A nanobody against a DUF982 domain-containing protein

A lysine stands among the leucines and alanines of a largely helical surface on the target, a DUF982 domain-containing protein from the Rhizobium/Agrobacterium group. The binder designed against this surface was a nanobody of 120 residues. All structures and outcomes here were computed, and none was checked by experiment.

Target sequence: MHPNEIPKPTEIEWQPVMVTFPDGRVHKICGPLEAFEVLSCEPEDKLYLNAKLCCRLAMERKMSADKARLAFIAATLERMLKVV

Starting nanobody: QVQLQESGGGLVQPGGSLRLSCAASGLISDINITSWYRQAPGKERELVATTISAGNVAQYADSVKGRFTISRDNAKNTVSLQMNSLKPEDTAVYYCNLNDLRGDEVDDYWGQGTQVTVSS

In silico complex, binder last:
């Protein structure tokens, strides 16, 4: 792999997660940066903090993007945001 | 410290089934990610299945979807991988991995692996 082909932290992607907000809007979350930003707009929660940590680690290439995605799904399913 | 012990590997014919178990000993947090990886000879280790201790969510590699099921027993700190419809391509050493989510740090633990061989 060429160094220029390694994704930047903001370019790391995962299989999209569809999140439905309470007002009915649907957002397509395609990676750990977007997930981190969505969770940062919410009140502090243990699952949100853990998911944001996983997203940060995925952007630093210290955790697989698939694991961070799972943490994001778990956080959104059980707290506030709905996953479609 | 946390220690992981895999069990349940072995030799099986194509189309057969095996159930792997990963038992964790030691103190772990209530939020943790447990994964199964596998590594075939001459290949890179690949993520096979992942679950998290919160919620009923799991993810699978495309190559095993519909055939493998990850499940957990939080009372026993045990995660299992049910492997059905096994193929020769599933032959590998299977490793258990645990990420213990501790707020601003993640501890990473690995088991020693268990061999799965699918052959006639």
């Amino acid at each position: 792999m060429h160094p220029n082909e390694i994704p930047k932290p903001t370019e790391i992607e995962w299989q999209p997660v569809m999140v439905t907000f309470p007002d009915g809007r649907v957002h397509k979350i395609c990676g750990p940066l977007e997930a981190f930003e969505v969770l940062s707009c919410e009140p502090e929660d243990k699952l949100y903090l853990n998911a944001k940590l996983c997203c940060r680690l995925a952007m630093e290439r210290k955790m697989s993007a698939d694991k961070a995605r799972l943490a994001f799904i778990a956080a959104t399913l059980e707290r506030m945001l709905k996953v479609v | 410290q946390v220690q992981l012990q895999e069990s349940g590997g072995g030799l099986v014919q194509p189309g057969g089934s095996l159930r792997l178990s990963c038992a964790a000993s030691g103190l772990i947090s209530d939020i943790n990610i447990t994964s199964w990886y596998r590594q075939a000879p001459g290949k890179e280790r690949e993520l096979v299945a992942t679950t998290i201790s919160a919620g009923n969510v799991a993810q699978y590699a495309d190559s095993v979807k519909g055939r493998f099921t990850i499940s957990r027993d939080n009372a026993k700190n045990t995660v299992s991988l049910q492997m059905n419809s096994l193929k020769p391509e599933d032959t590998a050493v299977y490793y258990c991995n645990l990420n213990d989510l501790r707020g601003d740090e993640v501890d990473d633990y690995w088991g020693q692996g268990t061999q799965v061989t699918v052959s006639s």

Residues are numbered sequentially along each chain, without an antibody numbering scheme. In the starting model that lysine, K67, was hydrogen-bonded to the binder's Y37, N97 and N99. CDR2 covered the target's L70, A71, I73 and A74, CDR3 lay along its N50, L53, C54 and L57, and D30 of CDR1 formed a salt bridge with its K46. Each design was made from the parent sequence, meaning the best one so far, and compared with it. Mutations were always in the binder.

The CDR1 mutations I31V and S35Q were predicted to make the nanobody bind much worse. I31 had rested against the target's L47 and N50, while S35 had only grazed K67. The variant could not be placed reliably on the target, so neither the shorter side chain at 31 nor the longer one at 35 could be singled out.

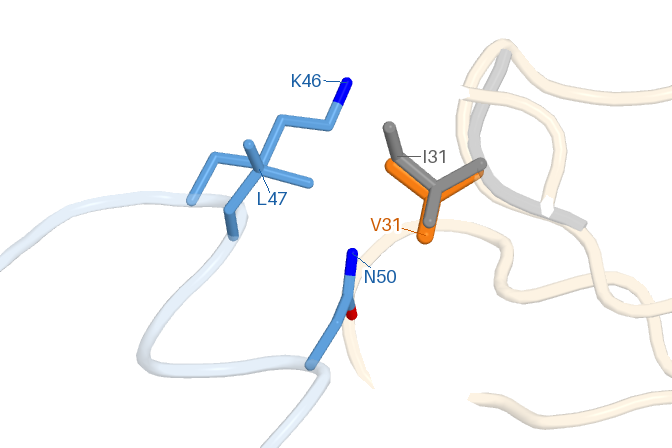
I31V laid onto the earlier pose near K46, L47 and N50, with the old side chain gray, the new one orange and target residues blue. Dashes in these pictures mark polar contacts in a single prediction; the text follows the consensus of the predictions, so the two can differ.

Introducing A54V in CDR2 raised predicted binding. The alanine had contacted the target's L47, whereas the valine lightly touched L47, A74 and E78, and the binder's I31 gained contact with K46. A slightly larger nonpolar group probably filled the space between these residues better. This design became the parent sequence.

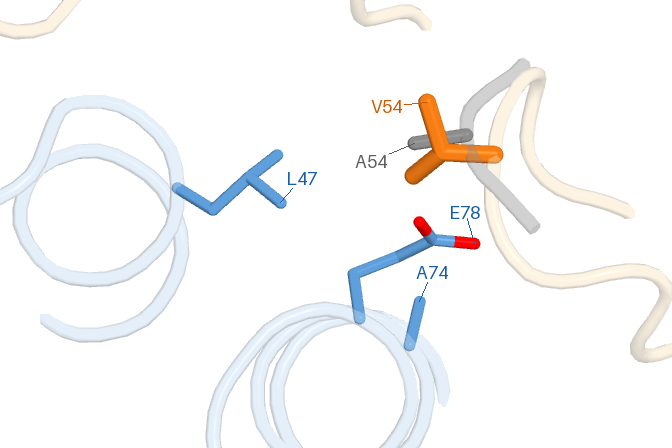
A54V beside the target's L47, A74 and E78.

Relative to that parent, I52T in CDR2 made the modelled interaction far weaker. I52 had sat on the target's L70, A71 and A74, and with threonine no dependable pose emerged. None of those side chains can hydrogen-bond to a hydroxyl, so the likely cost was putting a polar group on a nonpolar patch.

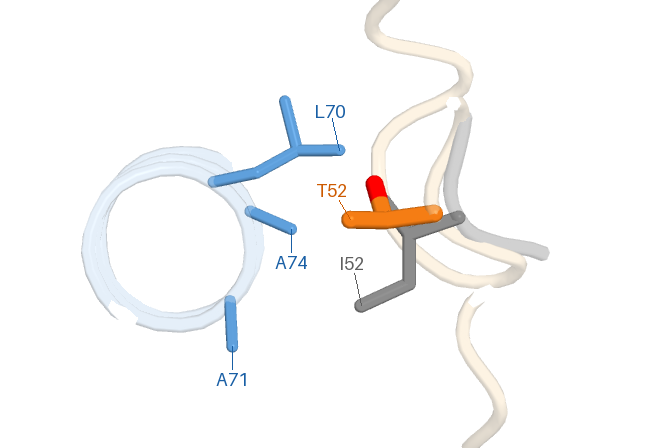
I52T laid onto the earlier pose, with the target's L70, A71 and A74.

The S35G variant was expected to associate less readily than the parent sequence. Glycine gave up the serine's slight contact with the target's K67. The binder's Y37 also lost its hydrogen bond to K67 and its T50 left L70, although its N99 settled against K67 and its own L47 against the target's D66. The serine may have helped to organize its neighbors around the lysine.

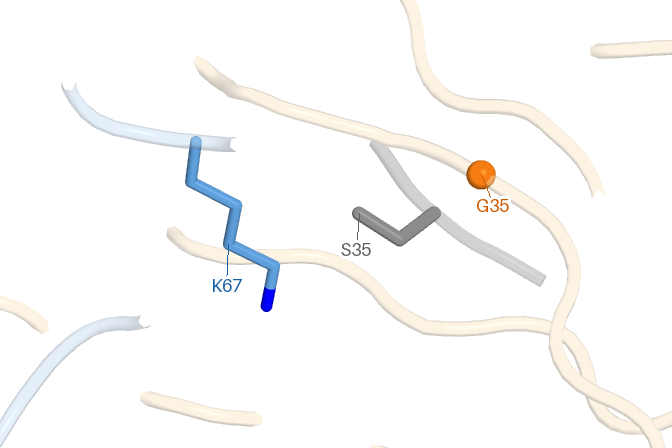
S35G near the target's K67.

What R102G in CDR3 produced was weaker predicted binding. The arginine had only brushed the target's N50, and the glycine made no lasting contact. Next door, the backbone of the binder's G103 lost a hydrogen bond to N50, suggesting that two consecutive glycines left the loop too flexible to hold it.

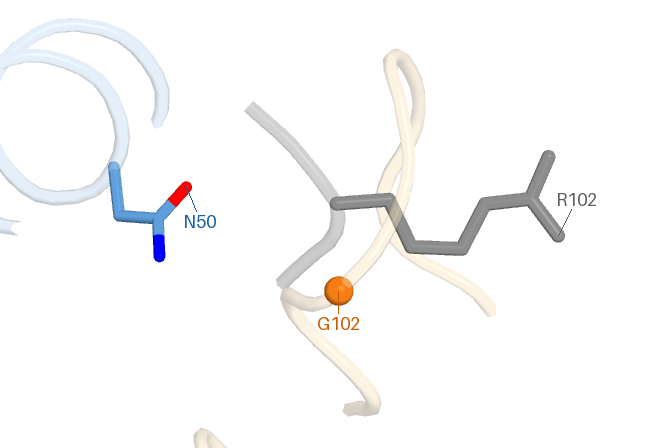
R102G near the target's N50.

When V57W and L101Y were introduced, the computed complex was much weaker. V57 in CDR2 had lain against the target's L70 and A74, and L101 in CDR3 against N50 and C54. No convincing pose was found with the two aromatic rings. Crowding was plausible, but it could have arisen at either position.

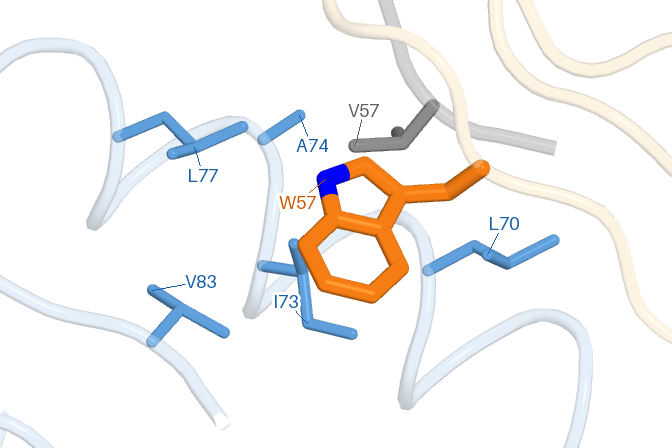
V57W with the target's L70, I73, A74, L77 and V83.

S35P with G103N was predicted to make the nanobody bind far worse. S35 had been at the fringe of the target's K67, G103 had bonded to N50 through its backbone, and the variant had no trustworthy placement. Proline can disrupt a strand, and asparagine allows fewer backbone conformations than glycine, so either might have been responsible.

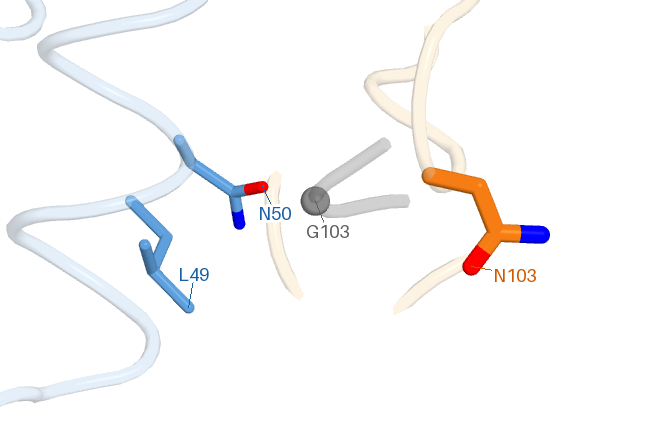
G103N beside the target's L49 and N50.

Introducing I31M and E105T raised predicted binding. In CDR1, the isoleucine had contacted the target's K46 and L47, and the methionine lay against L47 and N50 instead. In CDR3, threonine skimmed L53 just as glutamate had. The flexible methionine may have fitted better, or removing a charge near a leucine may have helped, but the effects were not separated. Both mutations entered the parent sequence.

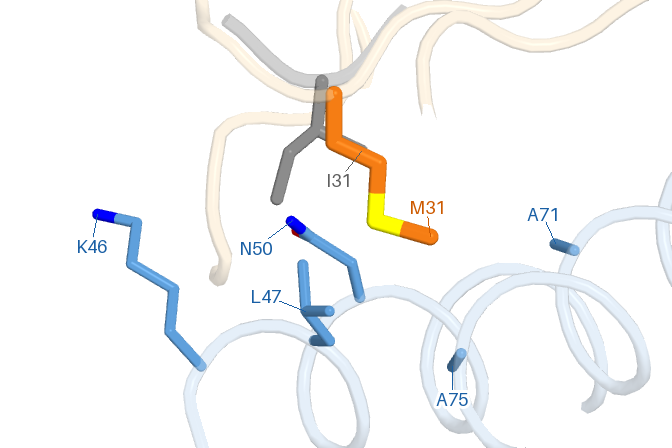
I31M among the target's K46, L47, N50, A71 and A75.

Against the updated parent, V57Y with G103T made the modelled interaction much weaker. Tyrosine kept the valine's contact with the target's L70 but exchanged A74 for I73 and L77. Threonine merely grazed N50, where the glycine backbone had made a hydrogen bond. The binder's M31 also left N50, and its V106 left M63. These losses may have outweighed the ring's longer reach, though neither mutation was tested alone.

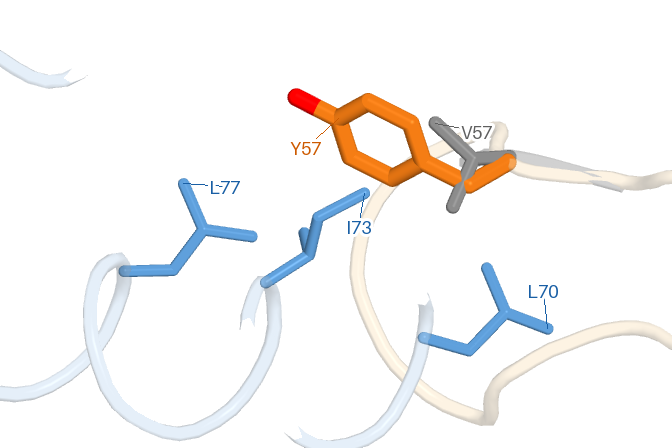
V57Y with the target's L70, I73 and L77, the old binder laid onto the new pose.

The L101M variant was expected to associate far less readily. Leucine had covered the target's N50 and C54, while methionine shifted to L53 and C54, and the backbone bond from the binder's G103 to N50 disappeared. Both side chains are nonpolar, so leucine's shape probably mattered in seating CDR3 against N50.

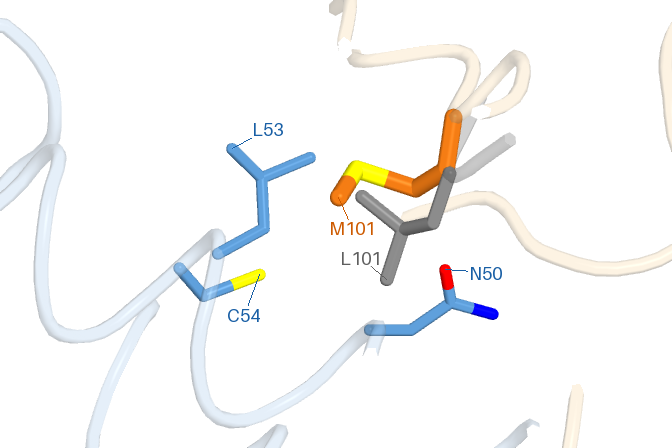
L101M against the target's N50, L53 and C54.

T105S left predicted binding essentially unaltered. Serine, like threonine, made only glancing contact with the target's L53, so the methyl group apparently contributed little. The parent sequence kept T105.

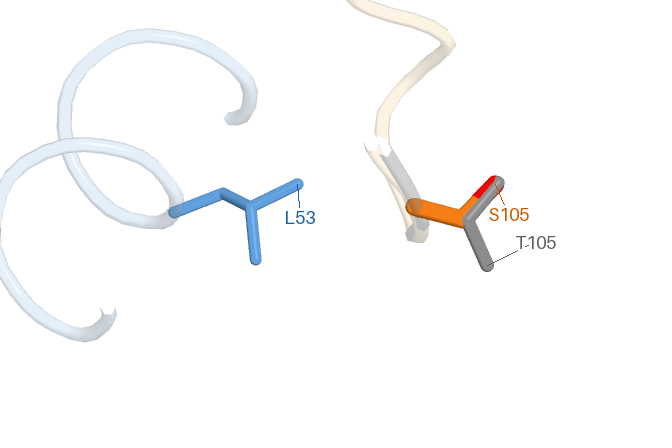
T105S near the target's L53.

When S35K and V54M were introduced, the computed complex was far weaker. The nanobody adopted a different pose, in which position 35 left the edge of the target's K67 to form a salt bridge with E78, and position 54 moved from A74 to K67 and L70. Repulsion between the new lysine and K67 could have driven this, as could the longer methionine.

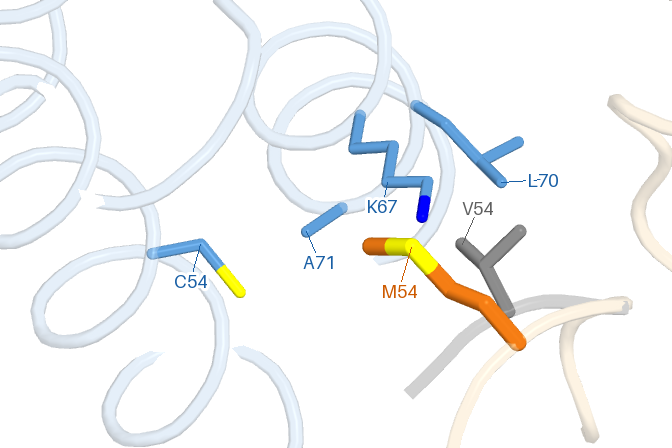
V54M with the target's C54, K67, L70 and A71, the old binder laid onto the new pose.

I52V with N99H was predicted to make the nanobody bind better. Valine kept the isoleucine's contacts with the target's L70 and A74 but released A71. In CDR3, histidine retained the asparagine's hydrogen bond to K67 and added close contact with both K67 and M63. Elsewhere in the binder, M31 reached A71, I33 moved from K67 to M63, and S35 gained a hydrogen bond to K67, while Q59 lost its bond to R69 and V106 left L53.

Valine is nearly the same shape as threonine, which supported the idea that polarity had been the trouble with I52T. The gain here may have come from enclosing K67 more fully, but it could be credited only to the pair. Both were carried into the parent sequence.

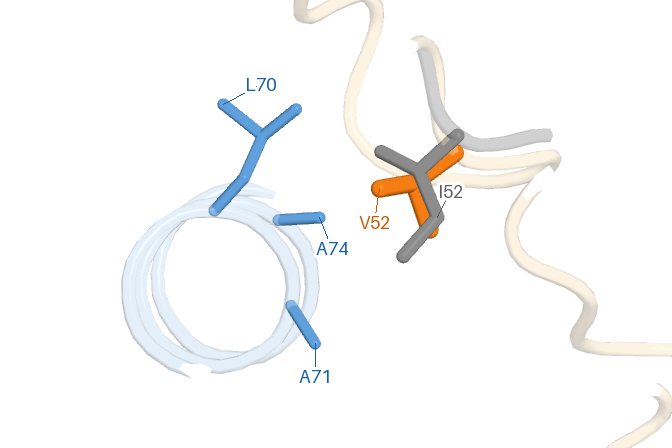
I52V over the target's L70, A71 and A74.

Introducing V54K and T105M sharply lowered predicted binding. V54 by then rested on the target's L47, A74 and E78. Lysine kept L47 and formed a salt bridge with E78 but gave up A74, while methionine at 105 still only skimmed L53. The binder's G55 and G103 lost their backbone bonds to E78 and N50 respectively, and its M31 left A71. Whichever mutation caused these losses, the salt bridge did not appear to repay them.

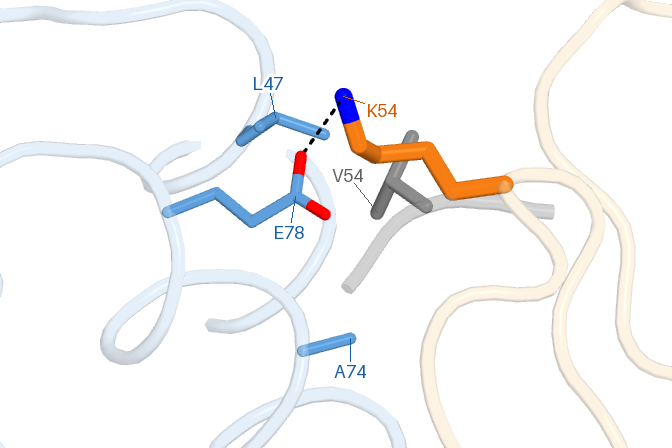
V54K with the target's L47, A74 and E78.

Relative to the parent sequence, V52Y with H99Y made the modelled interaction far weaker. V52 had fitted against the target's L70 and A74, and H99 against M63 and K67, with a hydrogen bond to the latter. The double tyrosine variant gave no reliable pose, perhaps because one or both rings were too large for these close quarters.

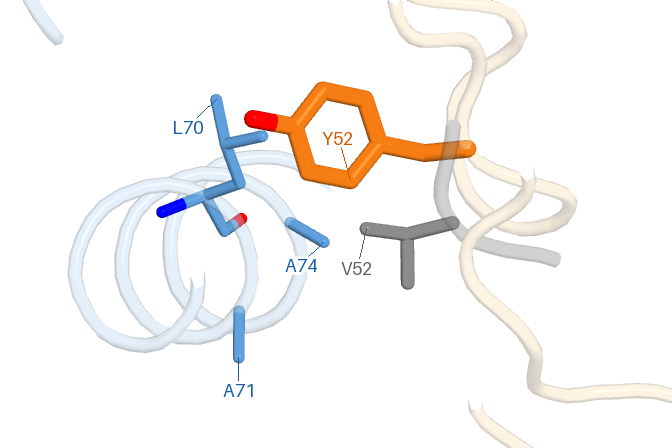
V52Y with the target's L70, A71 and A74.

The variant carrying I33L and G103S was expected to associate much less readily. The binding pose changed, taking position 33 in CDR1 from the target's M63 and A71 to A74, and the backbone bond at 103 from N50 to K67. Even these modest substitutions seemed to disturb the fit, although their separate contributions were unknown.

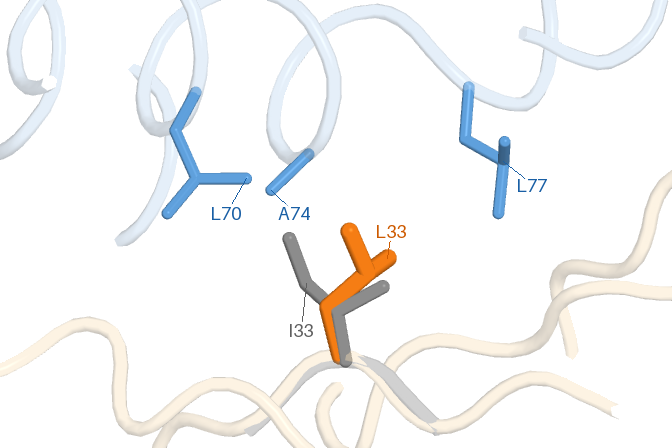
I33L with the target's L70, A74 and L77, the old binder laid onto the new pose.

What M31F and A58V produced was far weaker predicted binding. Phenylalanine contacted the target's L47, N50 and A71 as methionine had, valine in CDR2 grazed L70 as alanine had, and the binder's L101 gained L53. The contacts did not explain the drop.

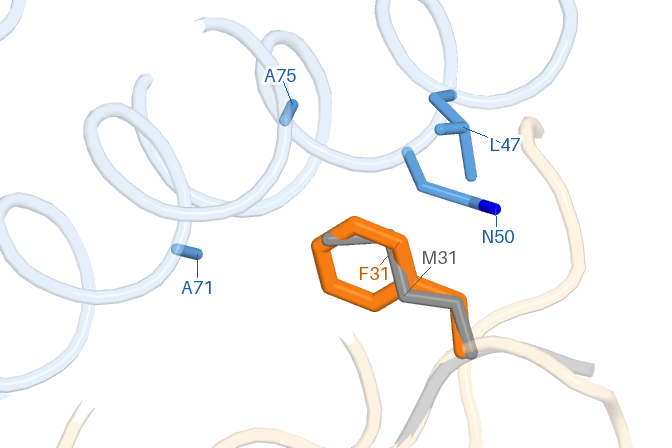
M31F among the target's L47, N50, A71 and A75.

When D30E was introduced, the computed complex was about as tight as before. Aspartate had formed a salt bridge with the target's K46, whereas the longer glutamate only brushed L47. That bridge therefore seemed to add little. The parent sequence kept D30.

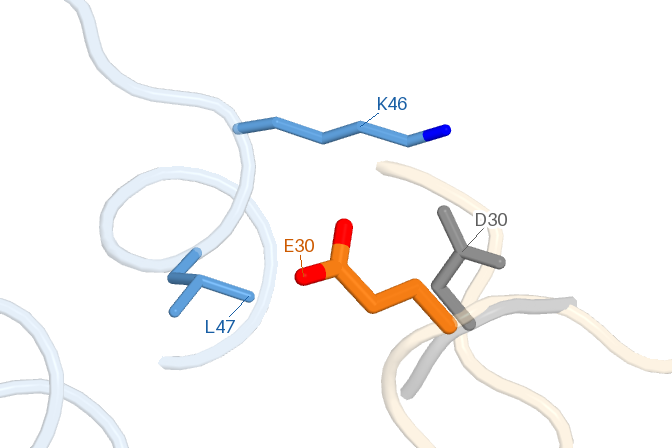
D30E near the target's K46 and L47.

The best design overall was the one that added I52V and N99H to A54V, I31M and E105T. It was predicted to bind far better than the starting nanobody, and its interface was modelled with confidence.

Final nanobody: QVQLQESGGGLVQPGGSLRLSCAASGLISDMNITSWYRQAPGKERELVATTVSVGNVAQYADSVKGRFTISRDNAKNTVSLQMNSLKPEDTAVYYCNLHDLRGDTVDDYWGQGTQVTVSS

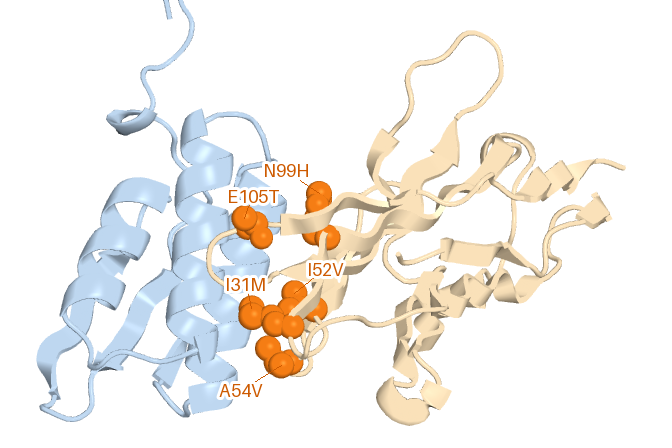
The whole final complex, with the target pale blue, the binder pale orange and side chains that differ from the start as orange spheres.

For this target, the predictions favored surrounding K67 with neutral hydrogen-bonding partners, supplied by the binder's S35, Y37, N97 and H99. Glycine at 35 was worse on its own, and every pair that changed this serine did poorly. On the target's L70 and A74, they favored compact nonpolar side chains, with valine at binder positions 52, 54 and 57 and no hydroxyl at 52. The binder's M31 spanned L47, N50 and A71, and its I33 covered M63 and A71. In CDR3 they favored keeping L101, R102 and G103 together, apparently to hold the glycine backbone against the target's N50. There was more latitude at the edges, with aspartate or glutamate at 30 and threonine or serine at 105.

The predictions argued against replacing G103, adding aromatic bulk at 31, 52, 57 or 101, and putting lysine at 35 or 54, even when it reached the target's E78. Those warnings all came from paired mutations, so they were less certain than the ones against threonine at 52, methionine at 101 and glycine at 35 or 102.